# Mutating a minibinder against a bacterial phosphosugar isomerase

The target was a bacterial phosphosugar isomerase, or possibly one domain of it.

Target sequence: MLAQTEGYAHYDEMVSAFASFESVVRGAQQQVQADARHFAEAWKTEKVIYMMGSGPSFGAAHQESICILLEMQWINSASIHSGEYFHGPFEITETGTPFILLKSSGRTRPLDDRAIRFIERYQGKLQIIDVEKVGIDALHASVREYFCGLLHNCVLDVYNLALATARNHPLTTRRYMWKVEY

The site was a largely helical surface, edged by loops, that mixed aromatic and aliphatic side chains with polar and charged ones.

The starting minibinder had 71 residues: SLRLKFLIRKMLINLQYYIKYVEDDDDDDDDDDKEVIKLLAKIIKEGGLDIDYVFEDLDEEILEIIMSFLS

Computed backbone of the complex, before any changes:
Amino acid sequence: MLAQTEGYAHYDEMVSAFASFESVVRGAQQQVQADARHFAEAWKTEKVIYMMGSGPSFGAAHQESICILLEMQWINSASIHSGEYFHGPFEITETGTPFILLKSSGRTRPLDDRAIRFIERYQGKLQIIDVEKVGIDALHASVREYFCGLLHNCVLDVYNLALATARNHPLTTRRYMWKVEY
Amino acid sequence: SLRLKFLIRKMLINLQYYIKYVEDDDDDDDDDDKEVIKLLAKIIKEGGLDIDYVFEDLDEEILEIIMSFLS
Repeated sequence: MLAQTEGYAHYDEMVSAFASFESVVRGAQQQVQADARHFAEAWKTEKVIYMMGSGPSFGAAHQESICILLEMQWINSASIHSGEYFHGPFEITETGTPFILLKSSGRTRPLDDRAIRFIERYQGKLQIIDVEKVGIDALHASVREYFCGLLHNCVLDVYNLALATARNHPLTTRRYMWKVEY
Repeated sequence: SLRLKFLIRKMLINLQYYIKYVEDDDDDDDDDDKEVIKLLAKIIKEGGLDIDYVFEDLDEEILEIIMSFLS
């Protein structure tokens, strides 16, 4: 079809990526089951968890911070772009400061690496969810970076359920939303 | 389909964060990012997805790019 070649050089790769993405998600979610349970037991008593991510994965970090940690689990949180970490936020880092970093694949991955090295050097408590370790490489290199945030969202579903279970705080728990006027 | 609608909406939301960061990057890849936005908007238009539902969480700058393509 002539339409597939208009305006975007990697149209076929993008279509192929959408077609295979559910299979990639299924594999990733299965792969992380044990790590998610270990994470949940180690993190169930934390009162604050900072979310980090860069580029296309920052939206997933922000959504996790607001919708899952704050709204659903009542754990204090903020979202920090990996590229902004060294422009102020890094000052919060000390032994045990809890970070979940969504490590992307693509142009912003070096920003994630730099933040990881600093957090580890100063003994922050760090959970890395790296899309390159859970199957993003099945997507063509030309388009895979656009799927990082989507894959992070789907992988986080496994971690979120495990954490809610370990905390005995179901993801459906609310005291105000849909219950009072506001 | 509902699954495609969901993936497209999430990708557009994630791209708005990415595009705002790219100004610090001297790379020509931002033309590809805009072309990806145009492709997704075309799929929405041709697929008959509810535009109001898809666009409610998007930044005004991204919406202007999409609306200029759809117009």

All structures were computed, and every effect on binding was inferred from those models rather than measured. Each mutant was made from the best design so far, the template, and compared with it. The starting design had no reliably placed binding mode.

## 1. M11I/D27R

The predicted binding outlook for M11I/D27R was negative. It put a branched side chain in the binder's first helix and reversed a charge in its acidic loop. Neither mutant nor template docked convincingly, so contacts could not explain the decline.

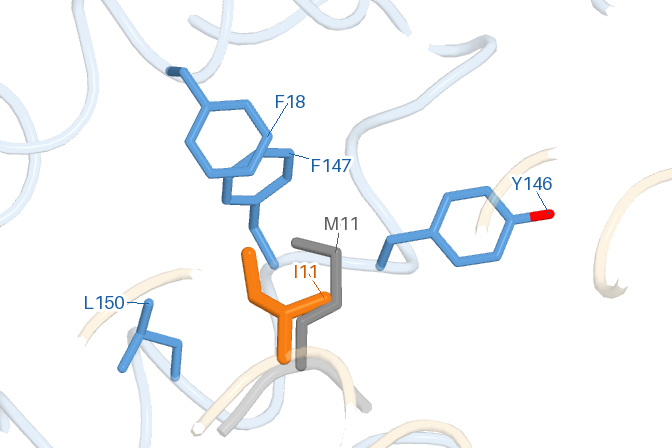
M11I near target Phe18, Tyr146, Phe147 and Leu150, with the old side chain gray, the new one orange and target residues blue. Dashes in these pictures mark polar contacts in a single prediction; the description keeps to bonds found in a majority of the models.

## 2. M11F/L15E

The binder bearing M11F/L15E underperformed the template in the prediction. Its first helix gained an aromatic ring and exchanged a leucine for an acid. Placement remained uncertain, and neither mutation could be singled out.

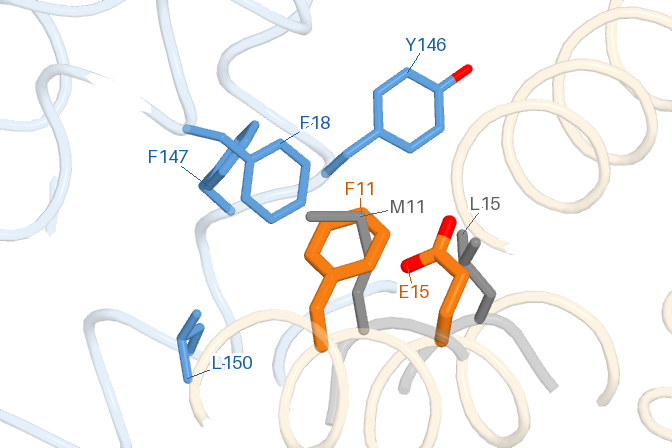
M11F/L15E with target Phe18, Tyr146, Phe147 and Leu150.

## 3. D27E/L40F

The D27E/L40F mutant was modelled as neither stronger nor weaker than the template. A longer loop acid and a bulkier hydrophobe in the second helix still gave no dependable pose, so the starting design stayed.

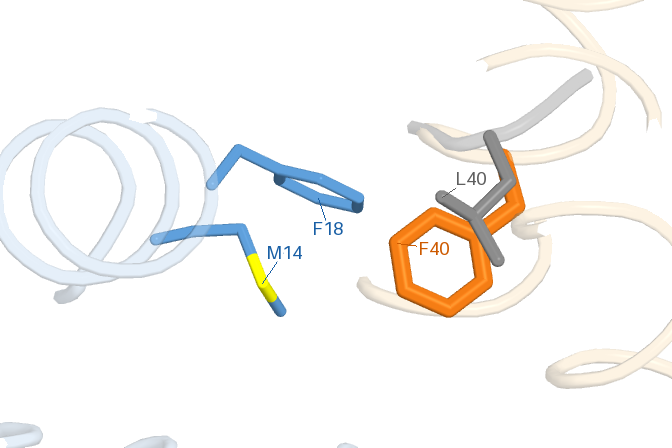
L40F with target Met14 and Phe18.

## 4. I8V/D32Y

Carrying I8V/D32Y, the binder surpassed the template in predicted binding. A credible pose emerged, with binder Val8 against target Phe18. In the binder's loop, Tyr32 lay against target Arg107 and Tyr146 and hydrogen-bonded to the backbone of Ser142. An aromatic ring offers more packing surface than aspartate, but the two mutations were not separated. Both were carried forward.

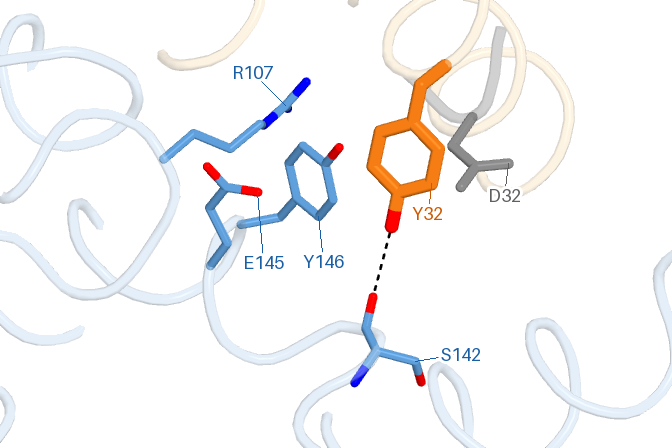
D32Y with target Arg107, Ser142, Glu145 and Tyr146.

## 5. Y18E/K42W

Y18E/K42W was predicted to lower affinity. Binder Tyr18 had covered target Gly55 and Pro56 while hydrogen-bonding to Arg107 and Glu145, and binder Lys42 had rested on target Tyr11. The mutant had no trustworthy pose. Glutamate may have been a poor substitute for a ring, especially near Glu145, though the bulky tryptophan could also have interfered.

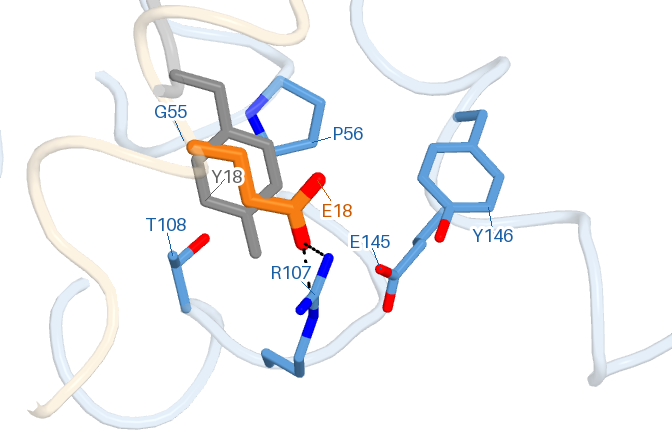
Y18E with target Gly55, Pro56, Arg107, Glu145 and Tyr146.

## 6. V36H

Given V36H, the binder was expected to bind far better. In the second helix, histidine contacted target Tyr146 as valine had, but the pose shifted. Binder Asn14 now touched target Gly59 and hydrogen-bonded to Gln63 and Asn153. Binder Lys10 lost its bond to Gln63, while binder Met11 and Leu15 left target Met14 and Tyr146, respectively. The imidazole perhaps suited the tyrosine ring and favored this reseating. This mutant became the template.

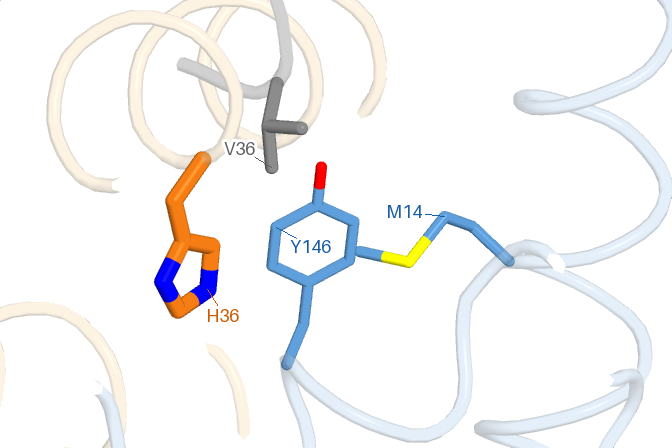
V36H with target Met14 and Tyr146.

## 7. L7M

For L7M, the computed outlook was unfavorable. Methionine in the first helix met the same target residues as leucine: Phe18, Phe21 and Leu150. Elsewhere, binder Lys10 regained its bond to target Gln63 and binder Ile43 reached target Phe18, while binder Glu23 stopped packing on target Glu84. These exchanges did not clearly explain the decline; leucine's branched shape may simply have fitted better.

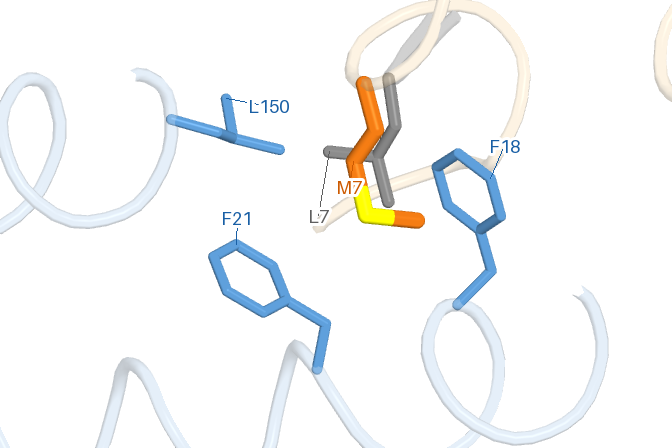
L7M with target Phe18, Phe21 and Leu150.

## 8. L39Q

The L39Q binder fell far below the template in predicted binding. Leu39, in its second helix, had nestled against target His10, Met14 and Tyr146, and with glutamine the pose became uncertain. Burying an amide on this largely nonpolar surface was probably costly.

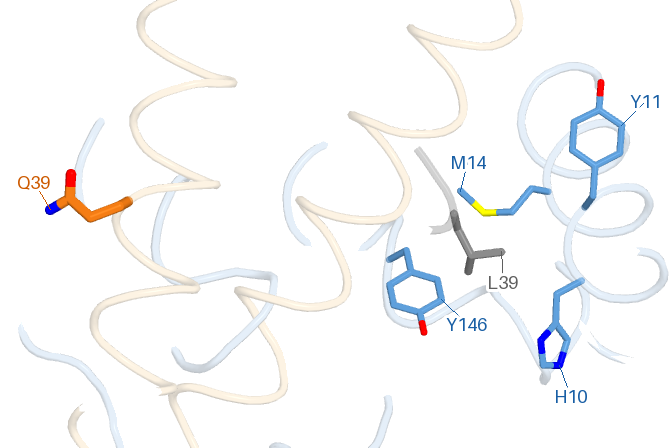
L39Q, laid onto the earlier design's pose, with target His10, Tyr11, Met14 and Tyr146.

## 9. R3M/E46P

Built from the same template, R3M/E46P was modelled as a much weaker binder. Binder Arg3 had formed a salt bridge with target Glu22, and binder Glu46 had leaned on target Tyr11. Methionine cannot make that ion pair, and proline tends to disrupt a helix, so either might explain the loss of a defined pose.

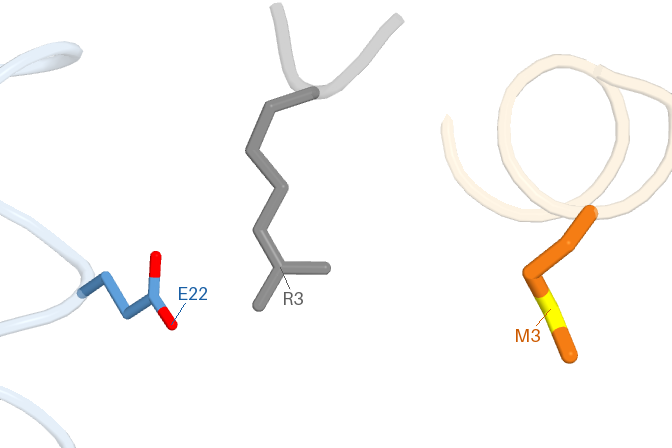
R3M, laid onto the earlier design's pose, with target Glu22.

## 10. V22F/L39Y

With V22F/L39Y, predicted binding was far poorer than the template's. Binder loop residue Val22 had contacted target Phe58 and His81, and Leu39 had sat against target His10, Met14 and Tyr146. The mutant could not be placed reliably. Either ring may have been too large, although L39Q had already suggested that position 39 preferred a compact hydrophobe.

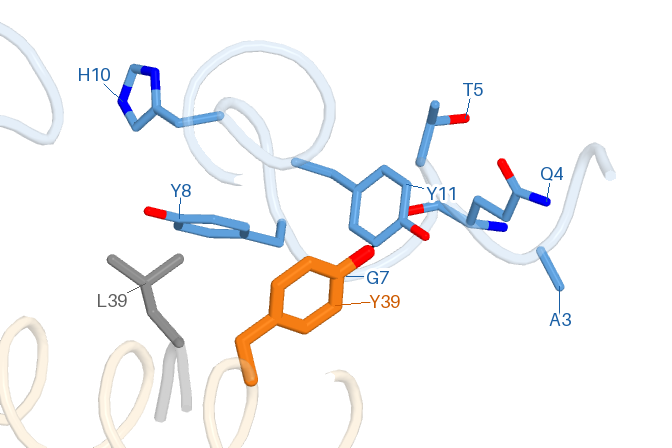
L39Y with target Tyr8, His10, Tyr11 and nearby N-terminal residues.

## 11. Y32I

Y32I was predicted to preserve affinity. Binder Tyr32 had contacted target Pro56, Arg107 and Tyr146, whereas isoleucine made no persistent contact. Binder Asp33 gained a salt bridge to Arg107, and binder Met11 and Leu39 reached target Met14 and Tyr11, respectively. These gains may have offset the missing ring and the lost contacts with target Gly59, Phe58 and Glu84. Tyr32 seemed dispensable here, but the template was unchanged.

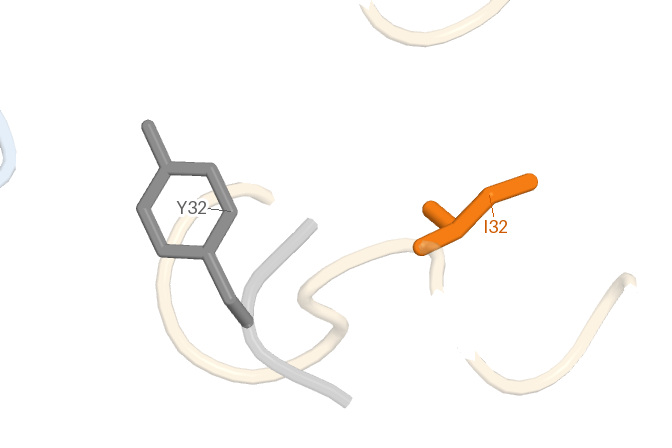
Y32I, with the old binder laid onto the new pose and no target residue close enough to draw.

## 12. L7S

With L7S, the binder was expected to bind far worse. Serine still touched target Phe18 but no longer reached Phe21 or Leu150. Binder Glu23 also let go of target Glu84, while binder Lys10 picked up target Asn153. A small polar residue presumably left the hydrophobic patch underfilled, which would explain a steeper decline than with methionine.

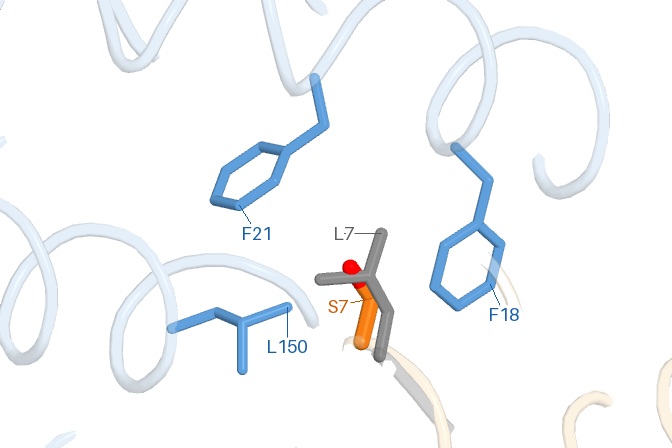
L7S with target Phe18, Phe21 and Leu150.

## 13. Y21T/K42V

The predicted outlook for Y21T/K42V was negative. In the binder's loop, threonine kept tyrosine's contact with target Phe58 but lost His62. Binder Val42 met target Tyr11 as lysine had, and binder Glu23 lost its backbone hydrogen bond and packing with target Glu84. The shorter reach at position 21 was a plausible cause, though it was not tested alone.

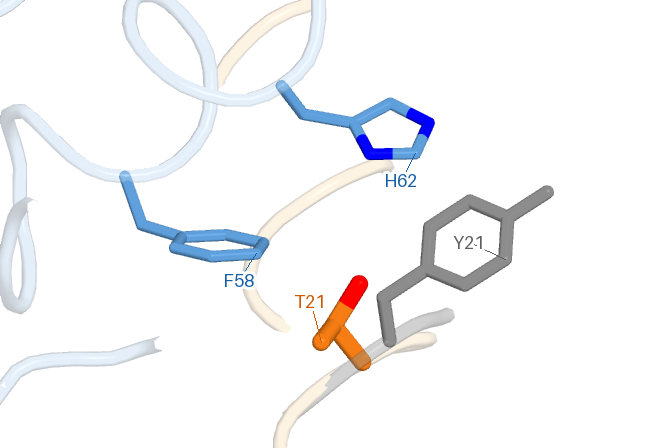
Y21T with target Phe58 and His62.

## 14. M11V

The binder bearing M11V badly underperformed the template in the model, and its pose became unreliable. Binder Met11 had extended among target Phe18, Tyr146, Phe147 and Leu150. A long, flexible thioether adapts well to such an aromatic pocket, and valine probably could not fill it. The earlier isoleucine and phenylalanine mutants also hinted that hydrophobicity alone was insufficient, although each carried a second mutation.

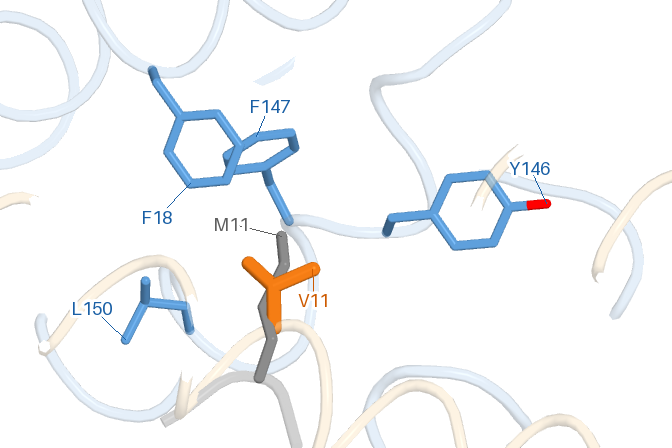
M11V with target Phe18, Tyr146, Phe147 and Leu150.

## 15. N14S/Y32E

The N14S/Y32E mutant was computed to be much the weaker binder, with no settled pose. Binder Asn14 had hydrogen-bonded to target Gln63 and Asn153, a span serine was probably too short to bridge. Tyr32 had seemed expendable, which cast suspicion on N14S, but another charge in the already acidic loop could have done its own harm.

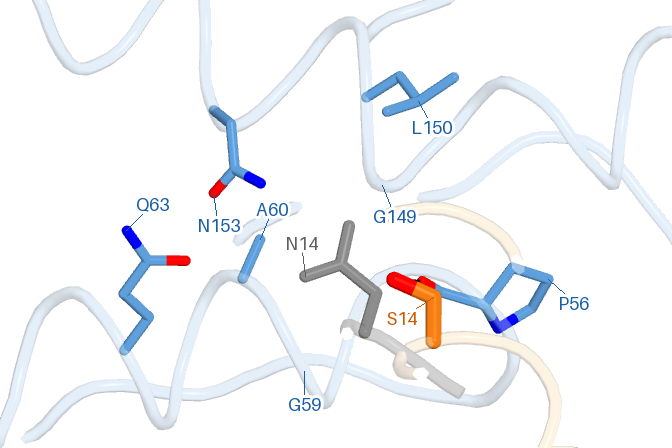
N14S with target Gly59, Gln63, Gly149 and Asn153.

## 16. L4D/N14H

Carrying L4D/N14H, the binder trailed far behind the template in predicted binding and could not be docked with confidence. Aspartate put a charge where binder Leu4 had covered target Phe18. Histidine, bulkier than asparagine, may not have reproduced the bonds to target Gln63 and Asn153. Their separate effects were unresolved.

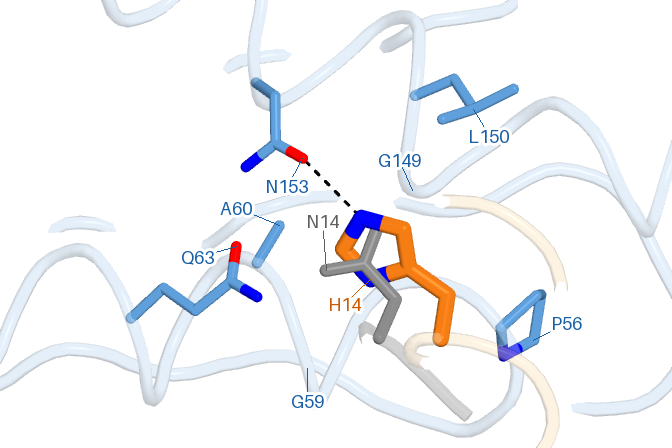
N14H with target Gly59, Gln63, Gly149 and Asn153.

## 17. R3K/E46S

R3K/E46S was predicted to reduce affinity sharply, and no dependable pose remained. Lysine kept the positive charge but lacked the reach and geometry of the arginine that had paired with target Glu22. Serine offered less surface than glutamate to target Tyr11. Since R3M/E46P had changed the same two positions, it remained unclear which mattered.

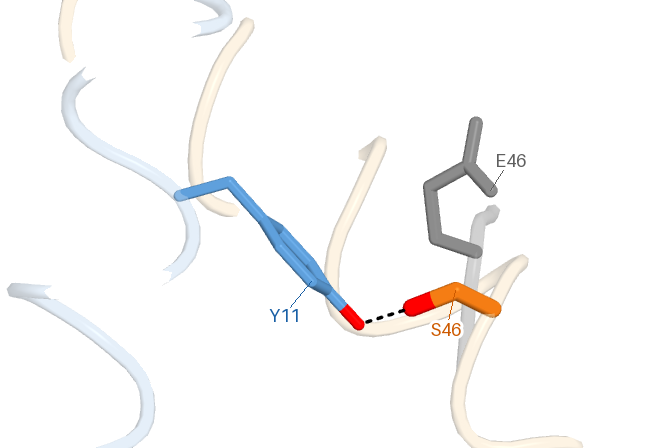
E46S with target Tyr11.

## 18. Y18W/F69Y

Given Y18W/F69Y, the binder was expected to bind better. In this template, binder Tyr18 had contacted target Gly55 and His81. Tryptophan left His81 and spread across Gly55, Pro56, Arg107, Glu145 and Tyr146. Position 69, in the fourth helix, stayed out of steady contact, so the broad indole was the likelier contributor, though it was not isolated.

The pose shifted again. Binder Met11 reached target Met14, binder Asn14 moved from target Gly59 to Gly149, and binder Asp33 formed a salt bridge with target Arg107. Binder Tyr17 and Tyr21 lost target Gln63 and His62, respectively. Both mutations were kept.

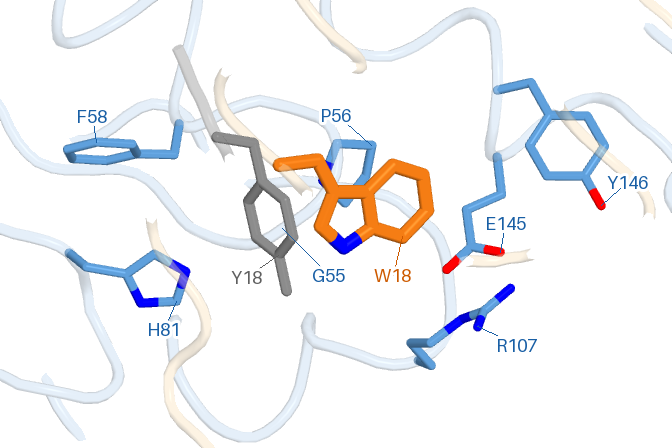
Y18W with target Gly55, Pro56, His81, Arg107, Glu145 and Tyr146.

## What the target wanted from a binder

The best design combined I8V/D32Y/V36H/Y18W/F69Y. It had a confidently modelled interface and was predicted to bind far better than the start.

Final sequence: SLRLKFLVRKMLINLQYWIKYVEDDDDDDDDYDKEHIKLLAKIIKEGGLDIDYVFEDLDEEILEIIMSYLS

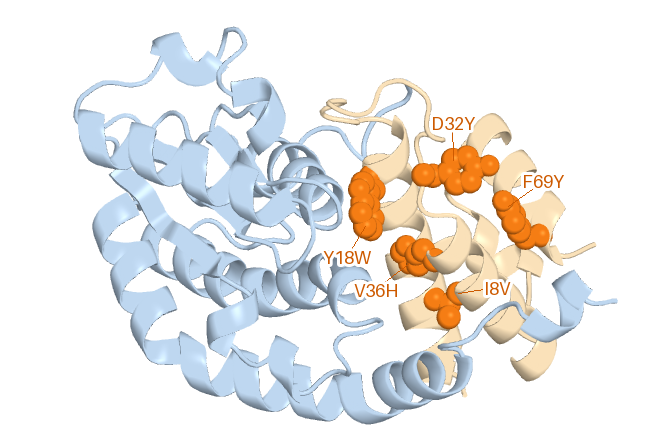
The whole final complex, with the target pale blue, the binder pale orange and side chains that differ from the start as orange spheres.

The predictions favored a closely fitted hydrophobic core. In the binder's first helix, Leu7 and Met11 covered the patch around target Phe18 and Leu150, flanked by Leu4 and Val8. In its second, Leu39, Leu40 and Ile43 covered the surface around target Met14. Single mutations gave the firmest support to leucine at 7 and 39, methionine at 11, and histidine at 36 against target Tyr146.

Paired mutations gave more tentative support to a large aromatic at binder position 18 by target Pro56 and Arg107, asparagine at 14 for target Gln63 and Asn153, and tyrosine at 21 on target Phe58. They also favored keeping binder Arg3 opposite target Glu22 and binder Glu46 against target Tyr11. Position 32 appeared more forgiving.

The predictions argued against shortening core side chains, making them polar, or assuming that one hydrophobe could stand in for another.